# Tuning a minibinder against a fungal flavin reductase-like protein

The target, a flavin reductase-like domain-containing protein from Aspergillaceae: MRHVPHPVAIITSTDPRNGSDSPARGMTVSSFNTVSLSPSPIISFNVRRPSETLAALLLSDRFLVHLLAPNLRTAALARAFSRGNNTRTELEDFEFTQYLSEEGKVPLSLPLLREKEEHAKGSDIPFVLECKVHQQVQVNDHTVVLGQVLHTLGQIAESRRSEADELCLTYADTRFWRMGDQID

The 64-residue starting binder: MADDDDDDADFAAFLEALLKEPQKSGRFPAGFSPSVWQLLLYMVKNGQFLTKKQQKKKIKKKKQ

Predicted complex (target, then binder):
């Protein structure tokens, strides 16, 4: 398994019990996948228990999925969240902002990772998915989370949308990789 | 100009073109799997990909 390449994403959520002062919860997953599109777009990922990020998203019923472009900045970001929650992680090129999720009965502020304005190129975190929990399934020491995608945010600067060299950040053999050269 | 108010329409056209190119070559040039690009296109077509204005309304900057 450790030699199988996996796309990398960062999941963030918040504990709704603490209001606007709630610490940001975040974790890197290497199991992100799409499940189906119609009638509702469903994605999945797996979480080893215990996890404070998992606990937060189950309580709030909301989370964000950050899709990452492959570079040194995003590899460092993903490493910072590799062991689950980091409430006060120092992020050299990134910062948390607040994203208002209005899809529940009560509006919820979710932690959104963005490039710091002074470093922003618009290409490190091209897309973010706002999700609600659709289902969870416990499998051994893991929980499979199924999320319904409610909205998508785009963070790509127009000048960077078409570069094929900027492939998905991949994790294999305890390391982060670019996708390899085209075979065909 | 990159800041044109037509950015959403341009992005939809970009996604349509991207999905056609991999079908010809069998590879997606932007690095995400075909299913991720199909998800993004679905979100655009169903009005669930936020416009710049919608994103500004939902994203709070840090206090000055």
């Amino acid at each position: 398994m450790r030699h199988v390449p996996h796309p990398v994403a960062i999941i963030t959520s918040t504990d709704p019990r603490n209001g606007s002062d709630s610490p940001a919860r975040g974790m890197t997953v290497s199991s992100f996948n799409t499940v189906s599109l119609s009638p509702s777009p469903i994605i999945s990922f797996n979480v080893r228990r215990p996890s404070e990020t998992l606990a937060a998203l189950l309580l709030s019923d909301r989370f964000l999925v950050h899709l990452l472009a492959p570079n040194l900045r995003t590899a460092a970001l993903a490493r910072a969240f590799s062991r689950g929650n980091n409430t006060r992680t120092e992020l050299e090129d990134f910062e948390f902002t607040q994203y208002l999720s209005e899809e529940g009965k009560v509006p919820l502020s979710l932690p959104l990772l963005r490039e710091k304005e002074e470093h922003a190129k618009g290409s490190d975190i091209p897309f973010v998915l706002e999700c609600k929990v659709h289902q969870q399934v416990q499998v051994n020491d893991h929980t499979v989370v199924l999320g319904q995608v409610l909205h998508t945010l785009g963070q790509i600067a127009e000048s960077r949308r078409s570069e094929a060299d900027e492939l998905c950040l991949t994790y294999a053999d305890t390391r982060f990789w670019r996708m390899g050269d085209q075979i065909d | 100009m990159a800041d044109d108010d037509d950015d959403d329409a341009d992005f939809a056209a970009f996604l349509e073109a991207l999905l056609k190119e991999p079908q010809k070559s069998g590879r997606f040039p932007a690095g995400f799997s075909p299913s991720v690009w199909q998800l993004l296109l679905y979100m655009v077509k169903n009005g669930q990909f936020l416009t710049k204005k919608q994103q500004k309304k939902k994203i709070k900057k840090k206090k000055q």

The binder's second helix lay across a greasy target patch around Leu37, Pro41, Phe127 and Val149. The following loop paired with the target strand bearing Thr152, and the tail ran along Gln98 to Leu100. All structures and binding effects here were computed from modelled interfaces, not measured.

Each variant was built on the template, the best design so far. Substitutions are in the binder, and the residues they touched are the target's.

## The tail and the hydrophobic patch

The first variant was Glu21His + Ser35Asp + Lys58Arg. Glu21 had no lasting contact, Ser35 hydrogen-bonded to Thr34, and Lys58 touched Tyr99 and Leu100 while salt-bridging Glu102. Computed binding went up, and this became the template. His21 stayed free and Asp35 only grazed Thr34, but Arg58 hydrogen-bonded to Tyr99 and switched its salt bridge to Glu130. Arginine's broad charged tip may suit that spot, though the whole binder also shifted.

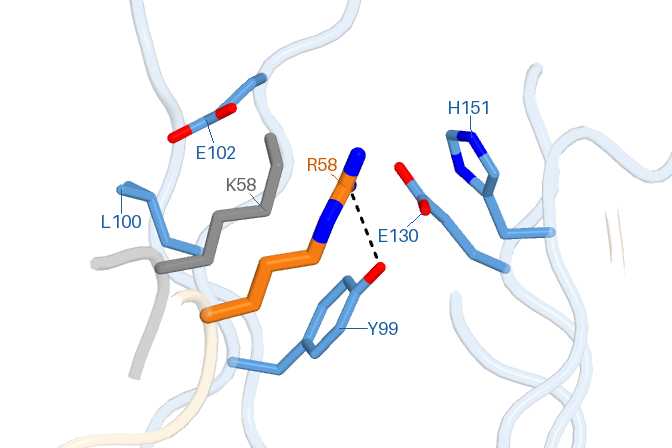
Lys58Arg near target Tyr99, Glu102 and Glu130, with the old side chain gray, the new one orange and target residues blue. These views use one predicted model apiece and draw its polar contacts as dashes; some don't hold up in repeat predictions, and the text doesn't count them.

Next came Ala30Arg + Phe32Val + Met43Leu. Ala30 skimmed Leu68 to Pro70, Phe32 nestled against Leu67, Leu68, Pro126 and Phe127, and Met43 reached Pro41, Val149, His151 and Thr152. The variant underperformed in silico. Arg30 found Asp181, but Val32 moved to Leu167 and Leu43 lost His151 and Thr152. The shorter side chains probably covered the patch less well.

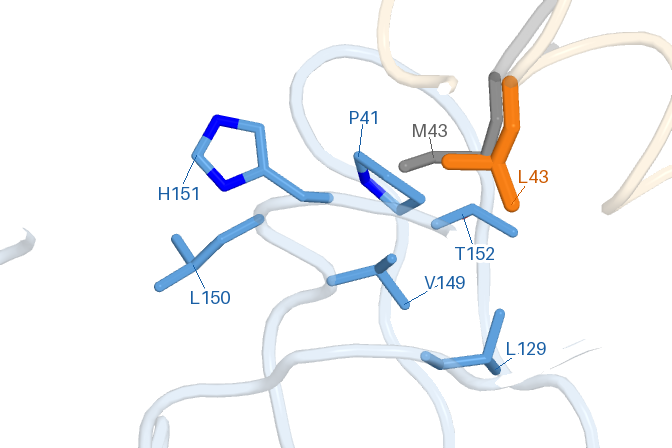
Met43Leu beside target Pro41, Val149, His151 and Thr152.

Phe32Glu + Gln38Arg + Arg58Glu altered the same ring, a glutamine brushing Leu37, and the arginine paired with Glu130. The predicted effect was strongly negative. Glu32 left the patch for Pro7, Arg38 remained peripheral, and Glu58 hardly engaged. Acids plausibly suited neither a greasy surface nor the neighborhood of Glu102 and Glu130.

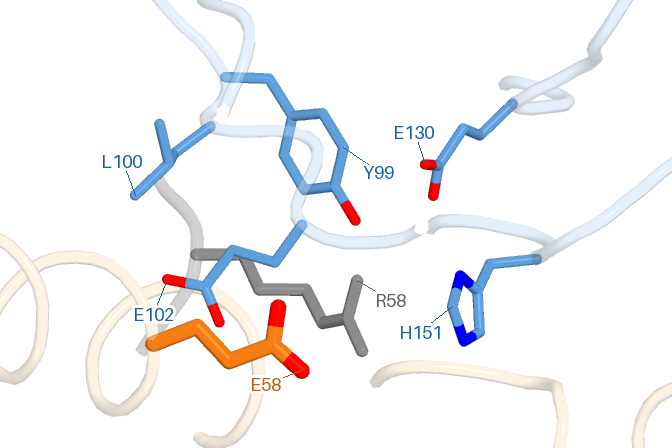
Arg58Glu near target Tyr99, Glu102 and Glu130.

In Leu39Ile + Leu40Gln + Gln55Glu, the original Leu39 touched Thr34, Leu37, Pro41 and Leu129, Leu40 rested on Phe127, and Gln55 met Leu153 and the Gly154 backbone. Computed binding fell sharply. The binder could not be placed reliably, so explanations are tentative, but a polar residue against Phe127 is one suspect.

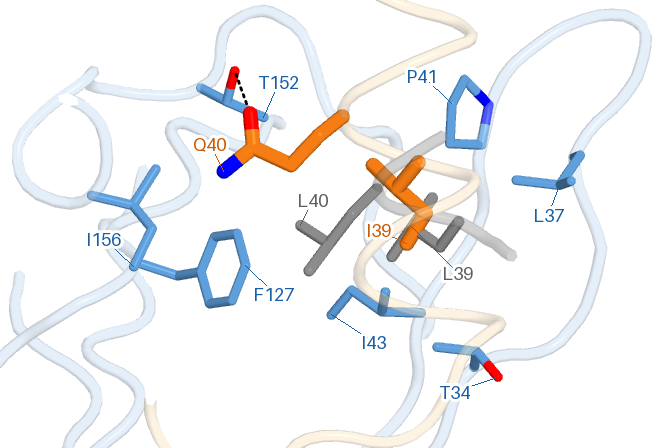
Leu39Ile and Leu40Gln by target Thr34, Leu37, Pro41 and Phe127.

Phe11Leu + Gln48His + Arg58Asn replaced a ring lying on Phe127, a glutamine bonded to the Leu150 and Thr152 backbones, and Arg58. It was predicted to destabilize the complex. Leu11 lost contact, His48 kept only the Thr152 bond, and Asn58 held Tyr99 and Leu100 without a salt bridge. Any of these losses could have mattered.

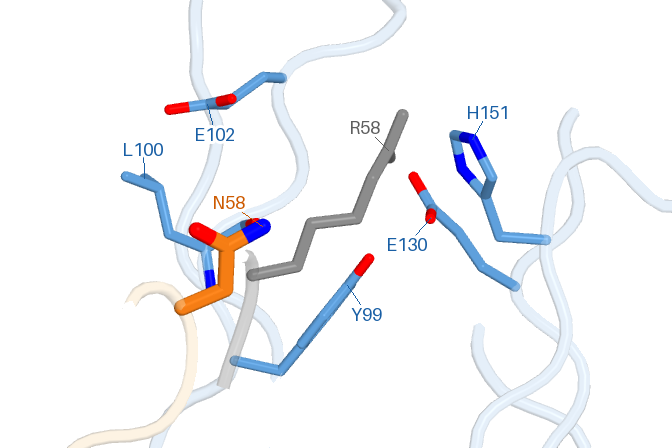
Arg58Asn near target Tyr99, Leu100 and Glu130.

## The loops and the second helix

Before Ala30Leu + Tyr42His + Phe49Tyr, Ala30 made only glancing contact, Tyr42 lay on Leu37 and Pro41, and Phe49 covered Phe127 and Thr152 to Gly154. This variant outperformed the template in silico and replaced it. Leu30 reached Pro126, His42 kept the packing without tyrosine's hydrogen bonds, and Tyr49 retained most of its neighbors. Extra nonpolar contact at position 30 may have helped.

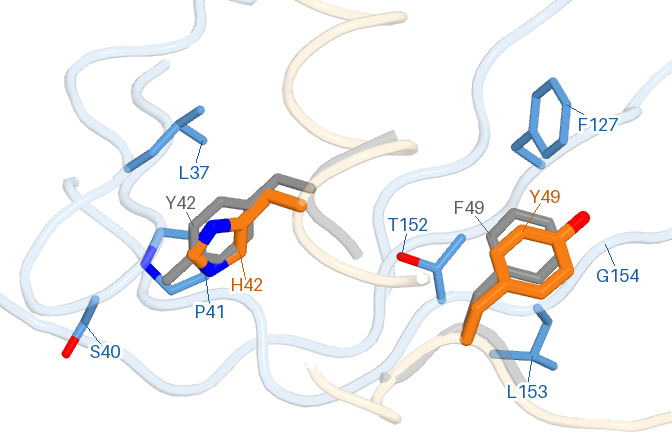
Phe49Tyr and Tyr42His with target Leu37, Pro41, Phe127 and Thr152.

Leu30Tyr + Asp35Lys + Lys62Tyr changed residues touching Pro126, Thr34 and, faintly, Phe96 to Gln98. Computed binding was essentially unchanged, so the template stayed. Tyr30 added Ala69, Lys35 still met Thr34, and Tyr62 grazed Phe96. Charge at position 35 seemed unimportant, unless effects cancelled.

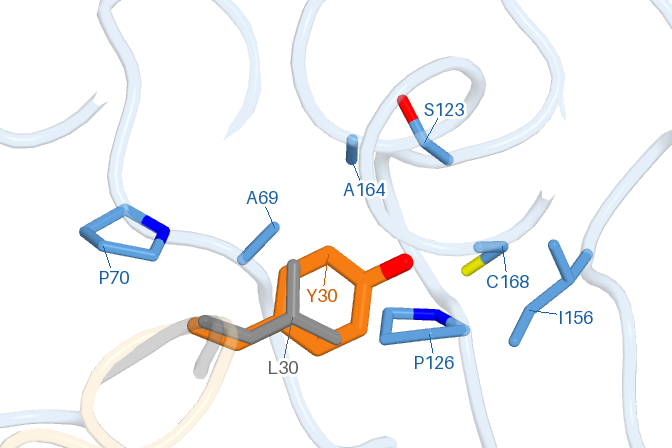
Leu30Tyr near target Ala69 and Pro126.

For Lys20Asn + Gln38His + Gln48Ile, the starting points were an unengaged Lys20, Gln38 against Leu37, and Gln48 against His151, bonded to Leu150 and Thr152. The predicted effect was negative. Asn20 stayed free and His38 loosened from Leu37. Ile48, like His48 earlier, lost the Leu150 bond, suggesting that glutamine's amide was useful.

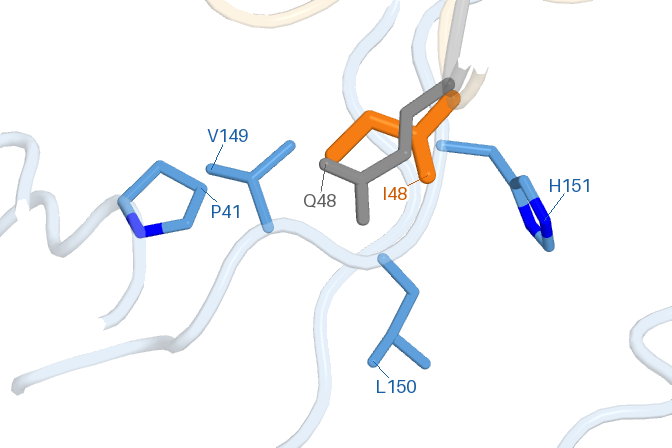
Gln48Ile beside target Leu150 and His151.

Asp35Glu + Leu39Pro + Lys60Arg involved Asp35 on Thr34, Leu39 among Thr34, Leu37, Leu129 and Val149, and Lys60, backbone-paired with Gln98. It underperformed badly in silico, leaving no trustworthy placement. Proline lacks a backbone NH and may have disrupted the second helix.

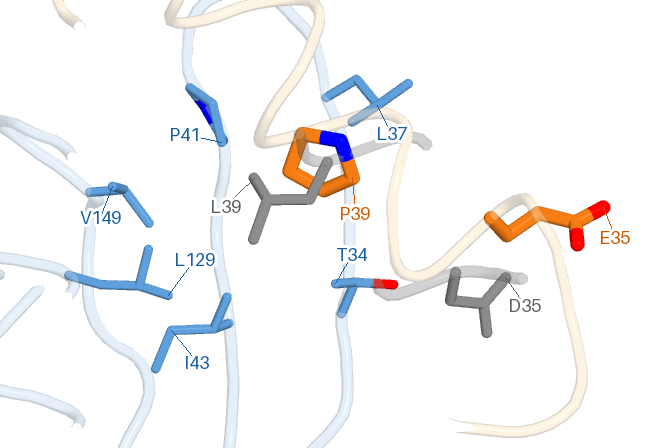
Leu39Pro and Asp35Glu near target Thr34, Leu37 and Val149.

With Ala17Ser + Asp35Glu + Leu40Lys, the affected contacts were Arg178, Thr34 and Phe127, respectively. Computed binding dropped steeply, and the binding mode was again uncertain. Lysine, like glutamine, may have been too polar for position 40, although Asp35Glu, shared with the previous variant, could not be cleared.

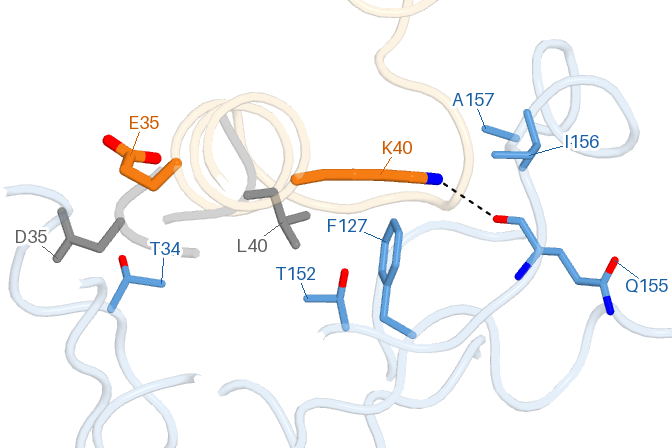
Leu40Lys and Asp35Glu near target Thr34 and Phe127.

## The first helix and the strand pairing

Phe14Tyr + Leu18Met + Gln55Glu changed a ring on Tyr171 and Thr174, an unengaged leucine, and the glutamine bonded to Gly154. The complex was predicted to be much less stable. Glu55 gained a salt bridge to Arg114 but lost the Gly154 bond, and neither Tyr14 nor Met18 held a contact. The new charge pair apparently could not offset the losses.

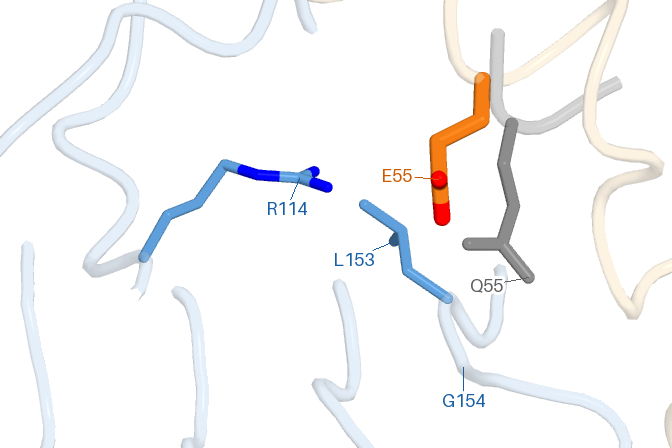
Gln55Glu with target Arg114, Leu153 and Gly154.

Going into Pro22Ile + Leu50Ile + Lys57Arg, Pro22 brushed Trp177, Lys57 was free, and Leu50 touched Tyr99, His151 and Leu153 while backbone-paired with Thr152. The predicted effect was positive, making this the template. Ile22 settled on Tyr171, and Ile50 gave up Tyr99 but added a backbone bond to Gly154. Arg57 stayed free, while the binder's Asp8 and Phe11 reached Arg160. Isoleucine's preference for extended backbones may have favored the pairing.

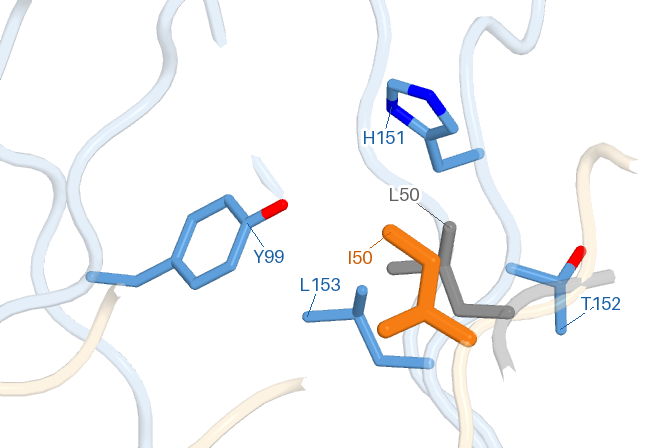
Leu50Ile beside target Tyr99, His151, Thr152 and Leu153.

Phe11Met + Arg27Ser + Ile50Leu reversed one of those substitutions. It also replaced Phe11, now against Arg160, Glu163, Ala164 and Leu167, and Arg27, against Thr174, Arg175 and Arg178. Computed binding went down. Leu50 regained Tyr99 but lost Gly154, Met11 touched only Arg161, and Ser27 was nearly detached. Lost packing and pairing perhaps outweighed any relief of repulsion between arginines.

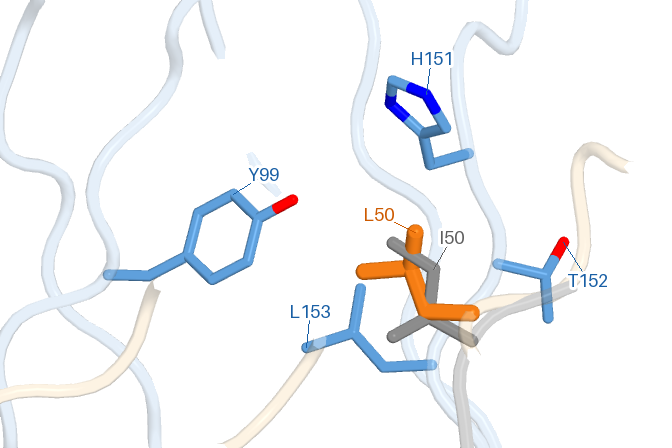
Ile50Leu beside target Tyr99, His151, Thr152 and Leu153.

Asp8Arg + Phe11Met + Phe32Leu altered the salt bridge to Arg160, Phe11's helix contacts, and Phe32's seat on Leu67 to Ala69, Pro126 and Phe127. The predicted effect was about neutral, and the template was kept. Arg8 disengaged, Met11 moved to Phe127, and Leu32 kept only Leu67. The binder's Phe14 found Ile156 and Arg161, but the contacts did not really explain the tie.

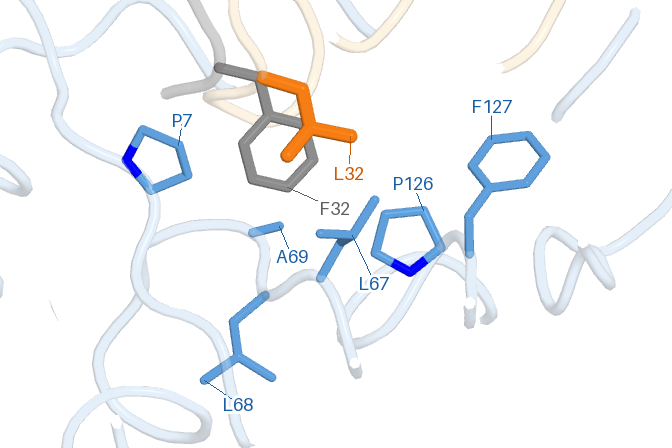
Phe32Leu near target Leu67, Pro126 and Phe127.

Phe11Met + Phe14Tyr + Phe32Leu repeated two of those substitutions and changed Phe14, which lay on Ala164, Leu167 and Cys168. It underperformed in silico. Met11 lost contact, Tyr14 moved to Leu169, and Leu32 held only Phe127. Both Tyr14 variants thus fared poorly, hinting that a hydroxyl was unwelcome there.

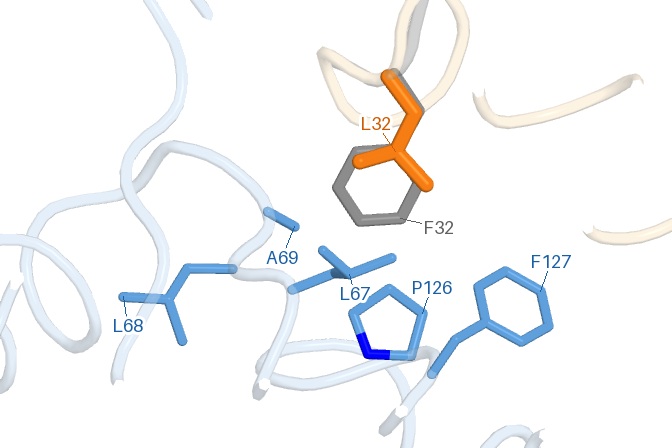
Phe32Leu with target Leu67, Leu68, Ala69, Pro126 and Phe127.

In Leu15Phe + Leu30Phe + Lys60Leu, the old Leu15 grazed Leu167, Leu30 touched Ala69, Pro126 and Thr170, and Lys60 bonded through its backbone to Thr97 and Gln98. Computed binding fell markedly. Phe15 reached Phe127, Phe30 traded Thr170 for Ser123, and Leu60 kept its bonds, while the binder's Asp8 and Phe11 left Arg160. Since tyrosine had been tolerated at position 30, Phe15 displacing the first helix is a possible cause.

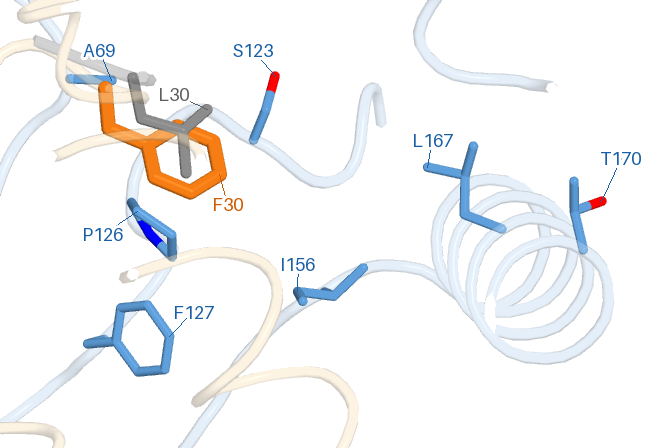
Leu30Phe near target Ala69, Ser123, Pro126 and Thr170.

## The whole interface

The best design was the template completed by Pro22Ile + Leu50Ile + Lys57Arg: MADDDDDDADFAAFLEALLKHIQKSGRFPLGFSPDVWQLLLHMVKNGQYITKKQQKRRIKKKKQ

It also carried Glu21His + Ser35Asp + Lys58Arg and Ala30Leu + Tyr42His + Phe49Tyr. It far outperformed the starting binder in silico, with a confidently modelled interface.

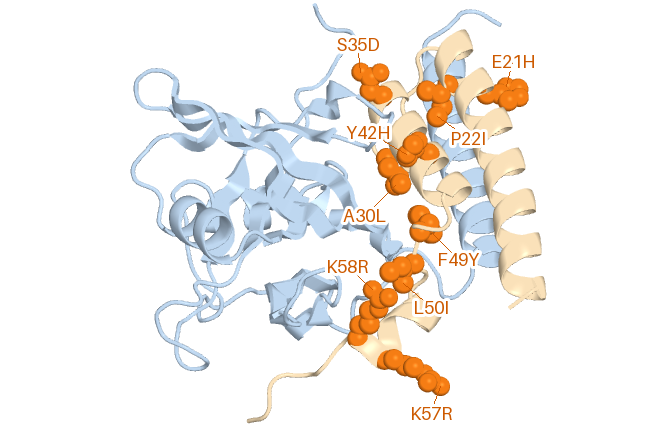
The final complex, with the target pale blue, the binder pale orange and side chains that differ from the start as orange spheres.

No substitution was tested alone, so these preferences are inferences. The predictions favor a hydrophobic center: binder Phe32, Leu39, Leu40 and Met43, with Leu30 at its edge, covering the target surface from Leu37 and Pro41 to Pro126 and Phe127. Along the target's Arg160 to Tyr171 stretch, they favor nonpolar binder residues such as Phe11, Phe14 and Ile22.

At the target's Leu150 to Gly154 strand, they favor the binder's Gln48 and Gln55 amides, an aromatic at 49 and isoleucine at 50. Binder Arg58 suits the acidic area beside target Tyr99.

They disfavor polar or charged residues at binder position 40, proline at 39, tyrosine at 14, and glutamate at 32, 55 or 58, and they suggest caution with glutamate at 35 and added bulk at 15.